# Design review: a minibinder against barstar

The starting design was a 78-residue minibinder that laid its first strand alongside a strand of its target, Streptomyces barstar (barnase inhibitor).

Starting design: SPSLIYVANLPLELIVKIVFAIAKKGDLNEEEAKEVVKKTVKEYRGDDDKPVKVDVKIELIKDPKTGRIHRHIYITVQ

Target: MTQVVVTLDLDGVTDKAGLMDAVARTLALPDWFGRNWDALLDSLSDPSVWPREAADRGLLLVVTGWRPYADGRPEEWRMAREVLTEAADRTGPLTVALALE

Computed backbone of the complex, before any changes:
């Protein structure tokens, strides 16, 4: 399998705005990215907005450094996790892995 | 095919190999997944004789909105 591997590093991320910034930088999302949960789900479910190699080959998104955010903002993390789950489940080219710490 | 994979905090290359090995195999049960991970880790470390402790848990979560079953797989390695 040759999905493009991309790391979403959440080290230092403490809130929703930081999470959305990290995702936008990591996937080079355009300026019109709405920075809300629905927009995040749409972007992760639409390979046409991913970097070209990932759009062509599929994407393995490895999420690291998430534990402090999850502990500090558990309800936001639950929303993020639900979005990641739904995106991976409905989007064949997307695989999501969370690094346990 | 899991909806979400949680994997021990290992070197990134090993995480990737584990995830690809699991994701490609379809609907593995916990014991099948454990053996896939053990093989992957032993190949990565280069020592087939050294025991590897692997635990796999599969959690099935029903999405109340859609009724879909999401498979979350948790992989720990020592």
């Amino acid at each position: 399998m040759t999905q493009v591997v991309v790391t979403l590093d959440l080290d230092g991320v403490t809130d929703k705005a930081g999470l959305m910034d990290a995702v936008a930088r990591t996937l080079a999302l355009p300026d019109w990215f709405g920075r809300n949960w629905d927009a995040l789900l749409d972007s992760l479910s639409d390979p046409s907005v991913w970097p070209r190699e990932a759009a062509d080959r599929g994407l393995l998104l490895v999420v690291t450094g998430w534990r402090p955010y999850a502990d500090g903002r558990p309800e936001e993390w639950r929303m993020a996790r639900e979005v990641l789950t739904e995106a991976a489940d409905r989007t064949g080219p997307l695989t999501v892995a969370l690094a346990l710490e | 095919s899991p909806s979400l994979i949680y994997v021990a905090n290992l070197p990134l290359e090993l995480i990737v190999k584990i995830v690809f090995a699991i994701a490609k195999k379809g609907d593995l049960n916990e014991e099948e997944a454990k053996e896939v991970v053990k093989k992957t880790v032993k190949e990565y470390r280069g020592d087939d004789d050294k025991p590897v402790k692997v635990d796999v848990k599969i959690e099935l979560i029903k999405d109340p909105k859609t009724g879909r079953i999401h498979r979350h797989i948790y992989i720990t390695v020592q």

All structures and binding effects here were computed, not measured, and may be mistaken.

Binder Ile5, Val7 and Asn9 made backbone hydrogen bonds along target Val96, Leu98 and Leu100, while binder Leu4 and Tyr6 covered the largely nonpolar surface beside them. The binder's first helix lay over target Val5, Leu60 and Val62, and its third strand reached Thr85 and Asp89 on a target helix.

All edits were to the binder. Each mutant was made from, and compared with, the parent sequence, meaning the best design up to that point.

## Mutant 1

The way I see it, Leu4→Lys with Ile5→Met and Tyr6→Thr was a large predicted loss for binding. Binder Leu4 had rested against target Arg81, Val96 and Leu98, and binder Tyr6 against target Trp66, Leu98 and Leu100. The mutant could not be placed reliably. Adding charge and removing a ring probably spoiled this nonpolar seam, though the edits were not separated.

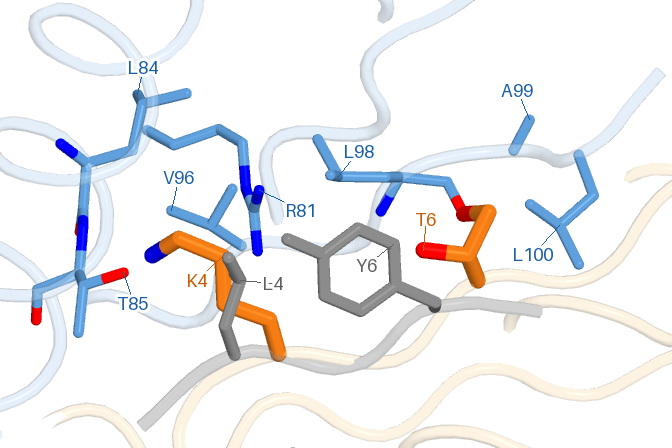
Leu4→Lys and Tyr6→Thr near target Val96, Leu98 and Leu100, with old side chains gray, new ones orange and target residues blue. Dashes in these pictures mark polar contacts in a single prediction; only those that persist from model to model count as bonds in the text.

## Mutant 2

With Phe20→His in place, the binder was predicted to hold the target more loosely. Phenylalanine had touched target Gln3, Val5 and Leu60, whereas histidine kept only Leu60. The footprint shrank, but that alone did not establish the cause.

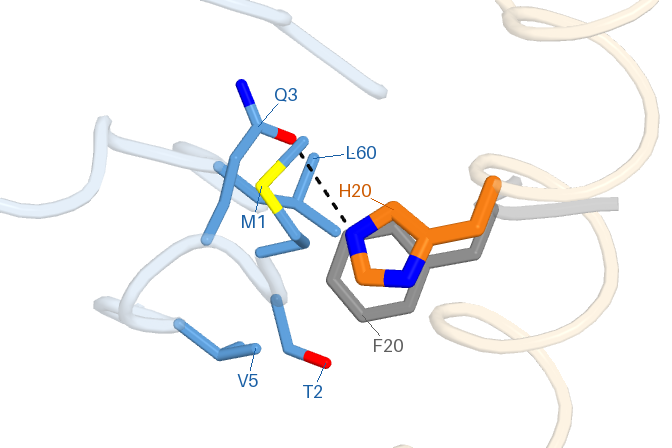
Phe20→His beside target Gln3, Val5 and Leu60.

## Mutant 3

For Ala8→Ile, computed binding was far weaker than that of the parent sequence. Both residues only grazed target Leu100, so the contacts did not explain the drop. A bulky, branched side chain may have crowded the end of the pairing strand.

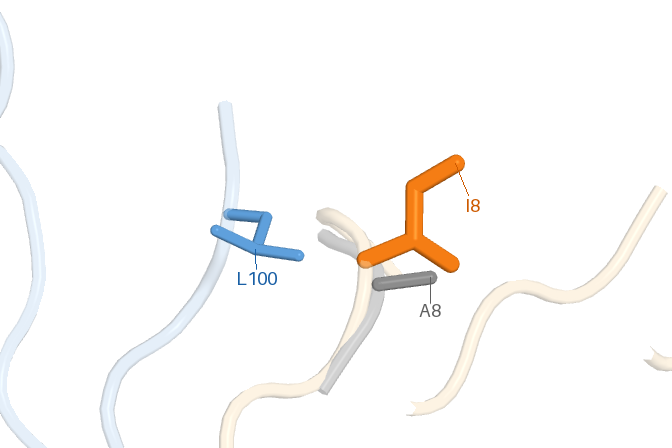
Ala8→Ile beside target Leu100.

## Mutant 4

My read on Val7→Leu was a loss in predicted affinity. The backbone hydrogen bonds to target Leu98 and Leu100 survived, and binder Ala8 and His70 even gained contact with target Leu100 and Glu86, respectively. The cause was not evident there, although valine's stronger preference for strands may have mattered.

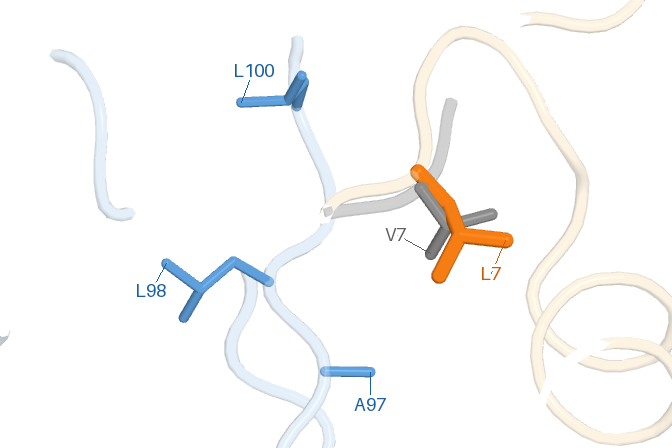
Val7→Leu alongside target Ala97, Leu98 and Leu100.

## Mutant 5

Together, Lys65→Arg and His70→Tyr increased the binder's predicted affinity. Binder Tyr70 lay against target Thr85 and Asp89, as histidine had, and position 65 still had no lasting partner. Binder His72 gained a hydrogen bond to target Thr85, while binder Leu4 left target Arg81. The larger ring may have seated the third strand better, but neither edit was tested alone. Both were carried forward.

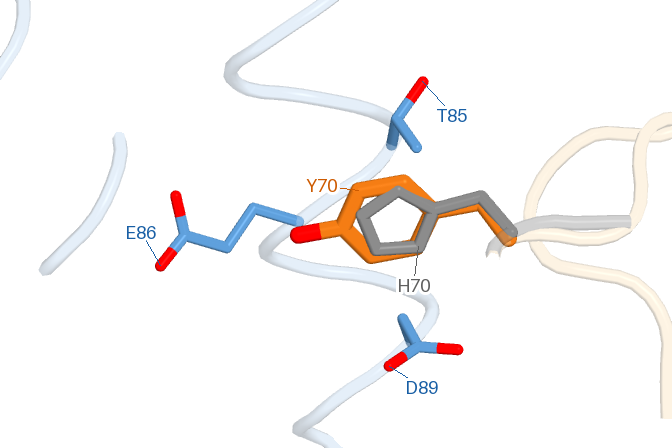
His70→Tyr near target Thr85, Glu86 and Asp89.

## Mutant 6

As I see it, Phe20→Tyr with Arg65→Ile and Tyr70→Met was a heavy loss for modelled binding. Binder Tyr20 added a hydrogen bond to the backbone of target Gln3, and Ile65 stayed free. Binder Met70, however, lost target Asp89, and the binder's Leu4, Ile5 and His72 each gave up an interaction. Removing the ring at 70 may have loosened its surroundings, though the other edits could share the blame.

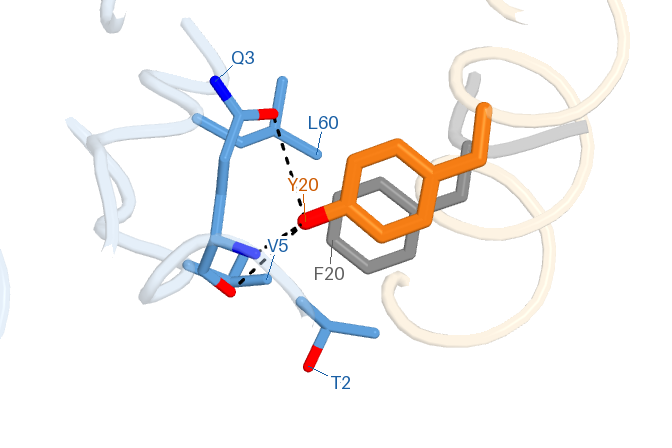
Phe20→Tyr near target Thr2, Gln3 and Leu60.

## Mutant 7

Once Leu4→Met, Ile5→Ser and Val19→Thr were introduced, the binder was expected to bind much more loosely. It sat differently: binder Met4 paired with target Leu100, binder Ser5 lost the backbone bonds to target Val96 and Leu98, and binder residue 19 moved from target Leu60 to Leu100. The polar replacements plausibly weakened the hydrophobic fit that had kept the strands in register.

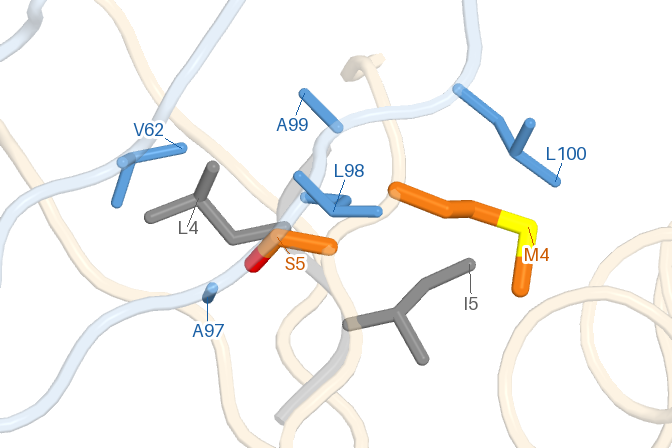
Leu4→Met and Ile5→Ser near target Ala99 and Leu100, with the old binder laid onto the new pose.

## Mutant 8

The mutant with Ser3→Asp, Asn9→Gly and Val16→Leu had far weaker predicted binding than the parent sequence, and no dependable pose emerged. Binder Ser3 had hydrogen-bonded to target Asp89, which an aspartate would tend to repel. Glycine could also have slackened the pairing with target Leu100, and leucine could have crowded target Val5 and Leu60.

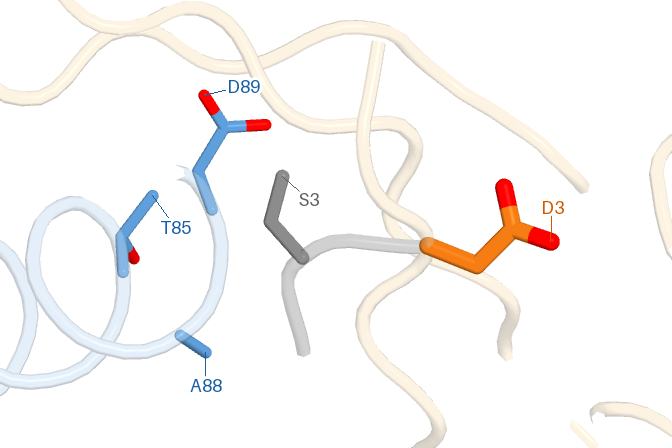
Ser3→Asp near target Thr85, Ala88 and Asp89, with the mutant laid onto the earlier design's pose.

## Mutant 9

I read Tyr6→Arg with Phe20→Tyr and Arg65→Asn as a large loss in computed affinity. The complex had no well-defined arrangement. My main suspect was the charged arginine, replacing a ring that had covered target Trp66, Leu98 and Leu100, but its effect was not isolated.

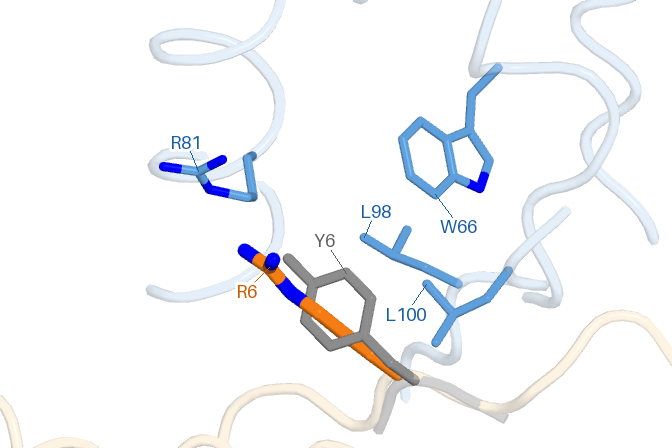
Tyr6→Arg near target Trp66, Leu98 and Leu100.

## Mutant 10

Within the binder, Asn9→Pro decreased predicted affinity. Proline still touched target Leu100, but the backbone hydrogen bond to it was gone. Proline has no amide hydrogen and restricts the backbone, which probably made it a poor fit at the end of the strand pairing.

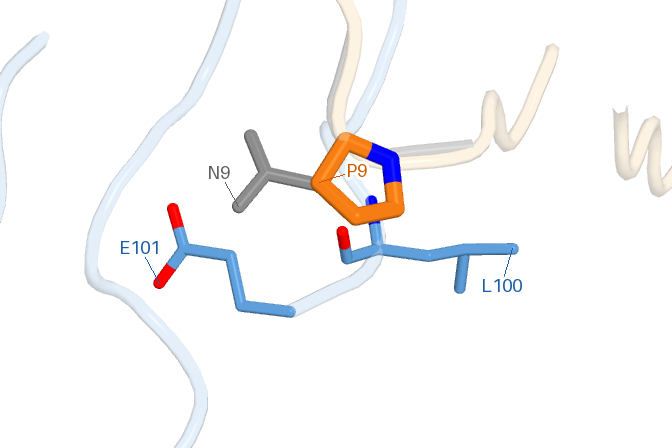
Asn9→Pro beside target Leu100 and Glu101.

## Mutant 11

To my eye, Ala8→Ser was a gain for predicted binding, and it was carried forward. Like alanine, serine only brushed target Leu100, so no new contact accounted for the gain. A small polar group may simply have suited the edge of the interface.

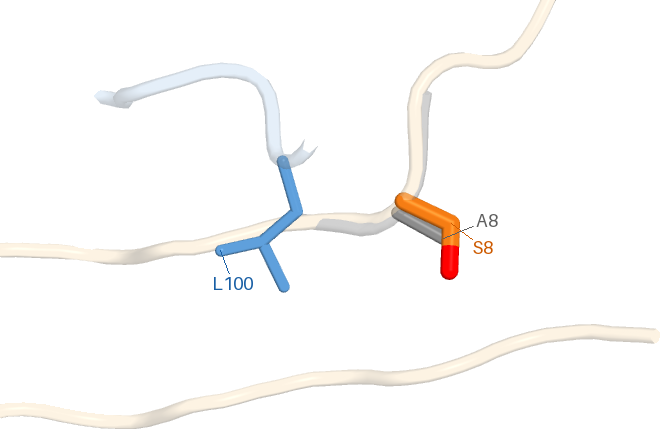
Ala8→Ser beside target Leu100.

## Mutant 12

With Leu4→Gly, the binder was modelled as binding far more loosely. Leucine had nestled among target Leu84, Thr85, Val96 and Leu98, which glycine could hardly reach. Binder Tyr6 also lost target Trp66, and binder Tyr70 lost target Thr85. A hydrogen bond from binder Ser3 to target Asp89 did not compensate. The leucine appeared to be a hydrophobic anchor that also steadied its neighbours.

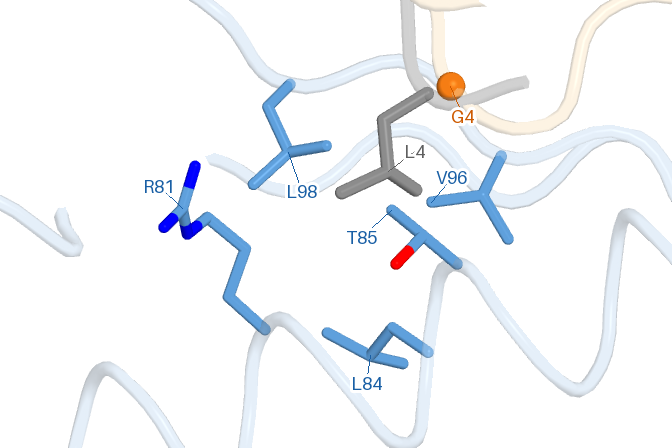
Leu4→Gly among target Leu84, Thr85, Val96 and Leu98.

## Mutant 13

For Phe20→Gln, predicted binding was on par with that of the parent sequence, which was retained. Glutamine only skimmed target Thr2 and Leu60, where the ring had lain against these and Gln3. The ring therefore seemed dispensable, and lost contact alone could not explain the earlier histidine result.

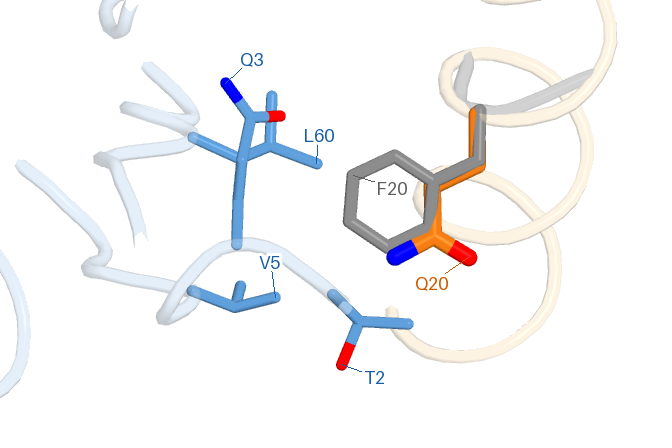
Phe20→Gln near target Thr2, Gln3 and Leu60.

## Mutant 14

My read on Glu59→Lys was probably no real difference in predicted affinity, and the edit was not kept. Neither side chain engaged the target steadily from the binder's second strand, which likely explained why reversing the charge was tolerated. Added contact between binder Arg68 and target Asp89 brought no evident benefit.

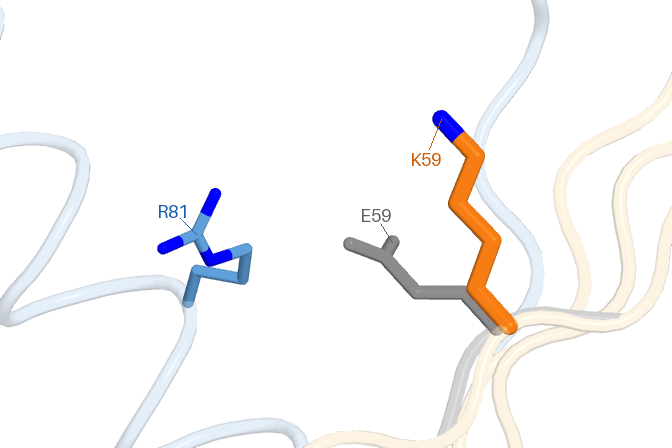
Glu59→Lys shown with target Arg81.

## Mutant 15

Combining Val16→Lys, Glu59→Asp and Arg68→Ile sharply decreased the binder's computed affinity, and its position on the target became uncertain. Lysine put a charge where valine had met target Val5 and Leu60, and isoleucine removed a salt bridge to target Asp89. Either seemed a likelier cause than the mild edit at binder position 59.

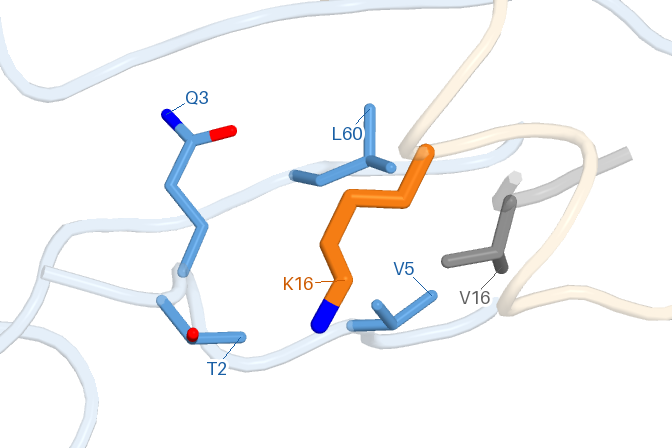
Val16→Lys near target Val5 and Leu60.

## Mutant 16

The way I see it, Ser8→Ile was a large predicted loss for binding. Serine had scarcely met target Leu100, yet with isoleucine no convincing complex formed. Together with mutant 3, this suggested that binder position 8 had little room for a bulky, branched residue.

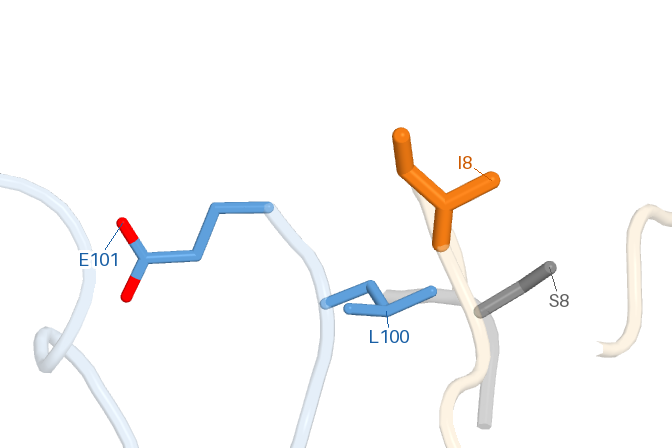
Ser8→Ile beside target Leu100 and Glu101.

## Mutant 17

Once Ile15→Phe, Asp63→Ser and Pro64→Glu were made, the binder was predicted to bind more tightly, and all three were carried forward. Where isoleucine had made only glancing contact, binder Phe15 spread over target Val62, Ala97, Leu98 and Ala99. Binder Ile5 and Leu12 lost their hold on target Ala97 and Val62, respectively.

A previously unengaged stretch of the binder also came into play. Its Ser63 touched target Glu82, its Glu64 and Arg65 formed salt bridges with target Arg78 and Asp38, respectively, and their backbones hydrogen-bonded to target Glu82. Better nonpolar coverage and matched charges could both have helped, but their shares were unknown.

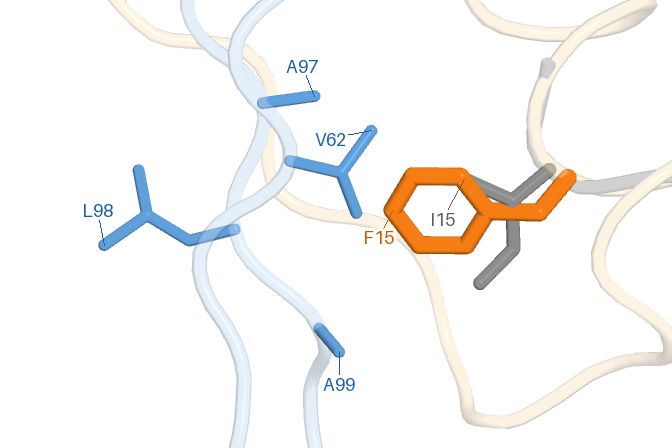
Ile15→Phe near target Val62, Ala97, Leu98 and Ala99.

## Mutant 18

With Leu4→Tyr, Ser8→Ala and Phe15→Ala, expected binding was far weaker than that of the parent sequence, and no trustworthy placement was found. Tyrosine may have been too large for the space by target Leu84 and Val96. The alanines removed the ring over target Val62 and undid the earlier gain at binder position 8, so each edit may have contributed.

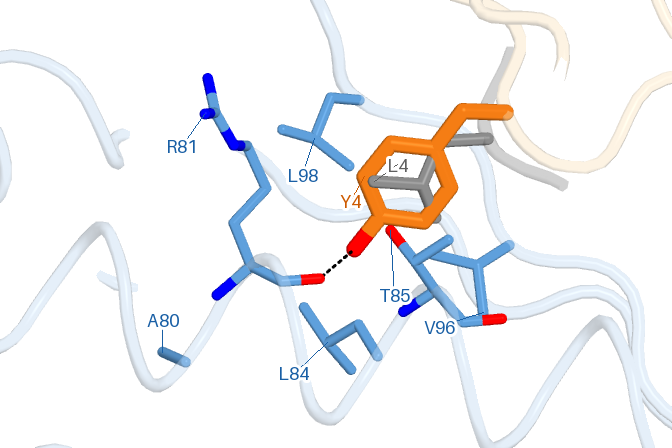
Leu4→Tyr among target Leu84, Thr85, Val96 and Leu98.

## Mutant 19

I read Val7→Met with His72→Trp as a loss in modelled affinity. Binder Met7 kept the backbone bonds to target Leu98 and Leu100, and binder Trp72 kept histidine's interactions with target Arg81 and Thr85. Binder Ile5 regained target Ala97, but the binder's Ser3, Phe15 and Ser63 lost target Thr85, Leu98 and Glu82, respectively. The extra bulk may have nudged the surrounding interface out of place.

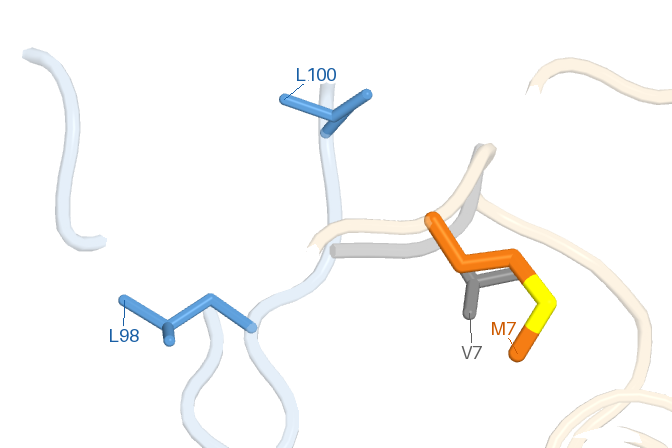
Val7→Met alongside target Leu98 and Leu100.

## The resulting design

Mutant 17 was the best overall, with far better predicted binding than the start and a confidently modelled interface. It carried Ala8→Ser, Ile15→Phe, Asp63→Ser, Pro64→Glu, Lys65→Arg and His70→Tyr.

Final design: SPSLIYVSNLPLELFVKIVFAIAKKGDLNEEEAKEVVKKTVKEYRGDDDKPVKVDVKIELIKSERTGRIYRHIYITVQ

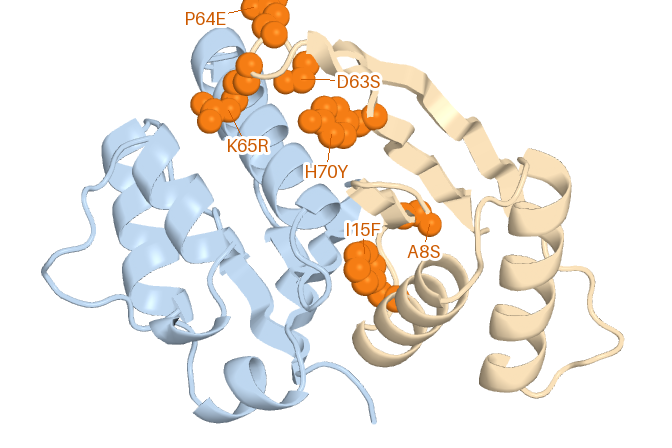
The whole final complex, with the target pale blue, the binder pale orange and side chains that differ from the start as orange spheres.

## What this target wants from a binder

The predictions favored a binder strand paired with target Val96, Leu98 and Leu100 through the backbone of binder positions 5, 7 and 9. Along it, they preferred leucine as the anchor at 4, valine at 7 and a small residue, best serine, at 8. Binder Ile5 and the aromatic Tyr6 also looked worth keeping, though they were changed only in combinations.

On the binder's helix, the favored design put phenylalanine at 15 over target Val62, and compact nonpolar residues at 16 and 19 against target Leu60. Toward the target's helices, it offered complementary charges from Glu64 and Arg65, with Tyr70 and His72 meeting target Thr85. These preferences also rested on grouped edits. Binder position 20 tolerated glutamine but not histidine, and 59 tolerated a charge reversal.

The predictions argued against glycine at binder position 4, leucine at 7, isoleucine at 8 and proline at 9. Less directly, they warned against charges at 4, 6 or 16, and against an acid at 3 facing target Asp89.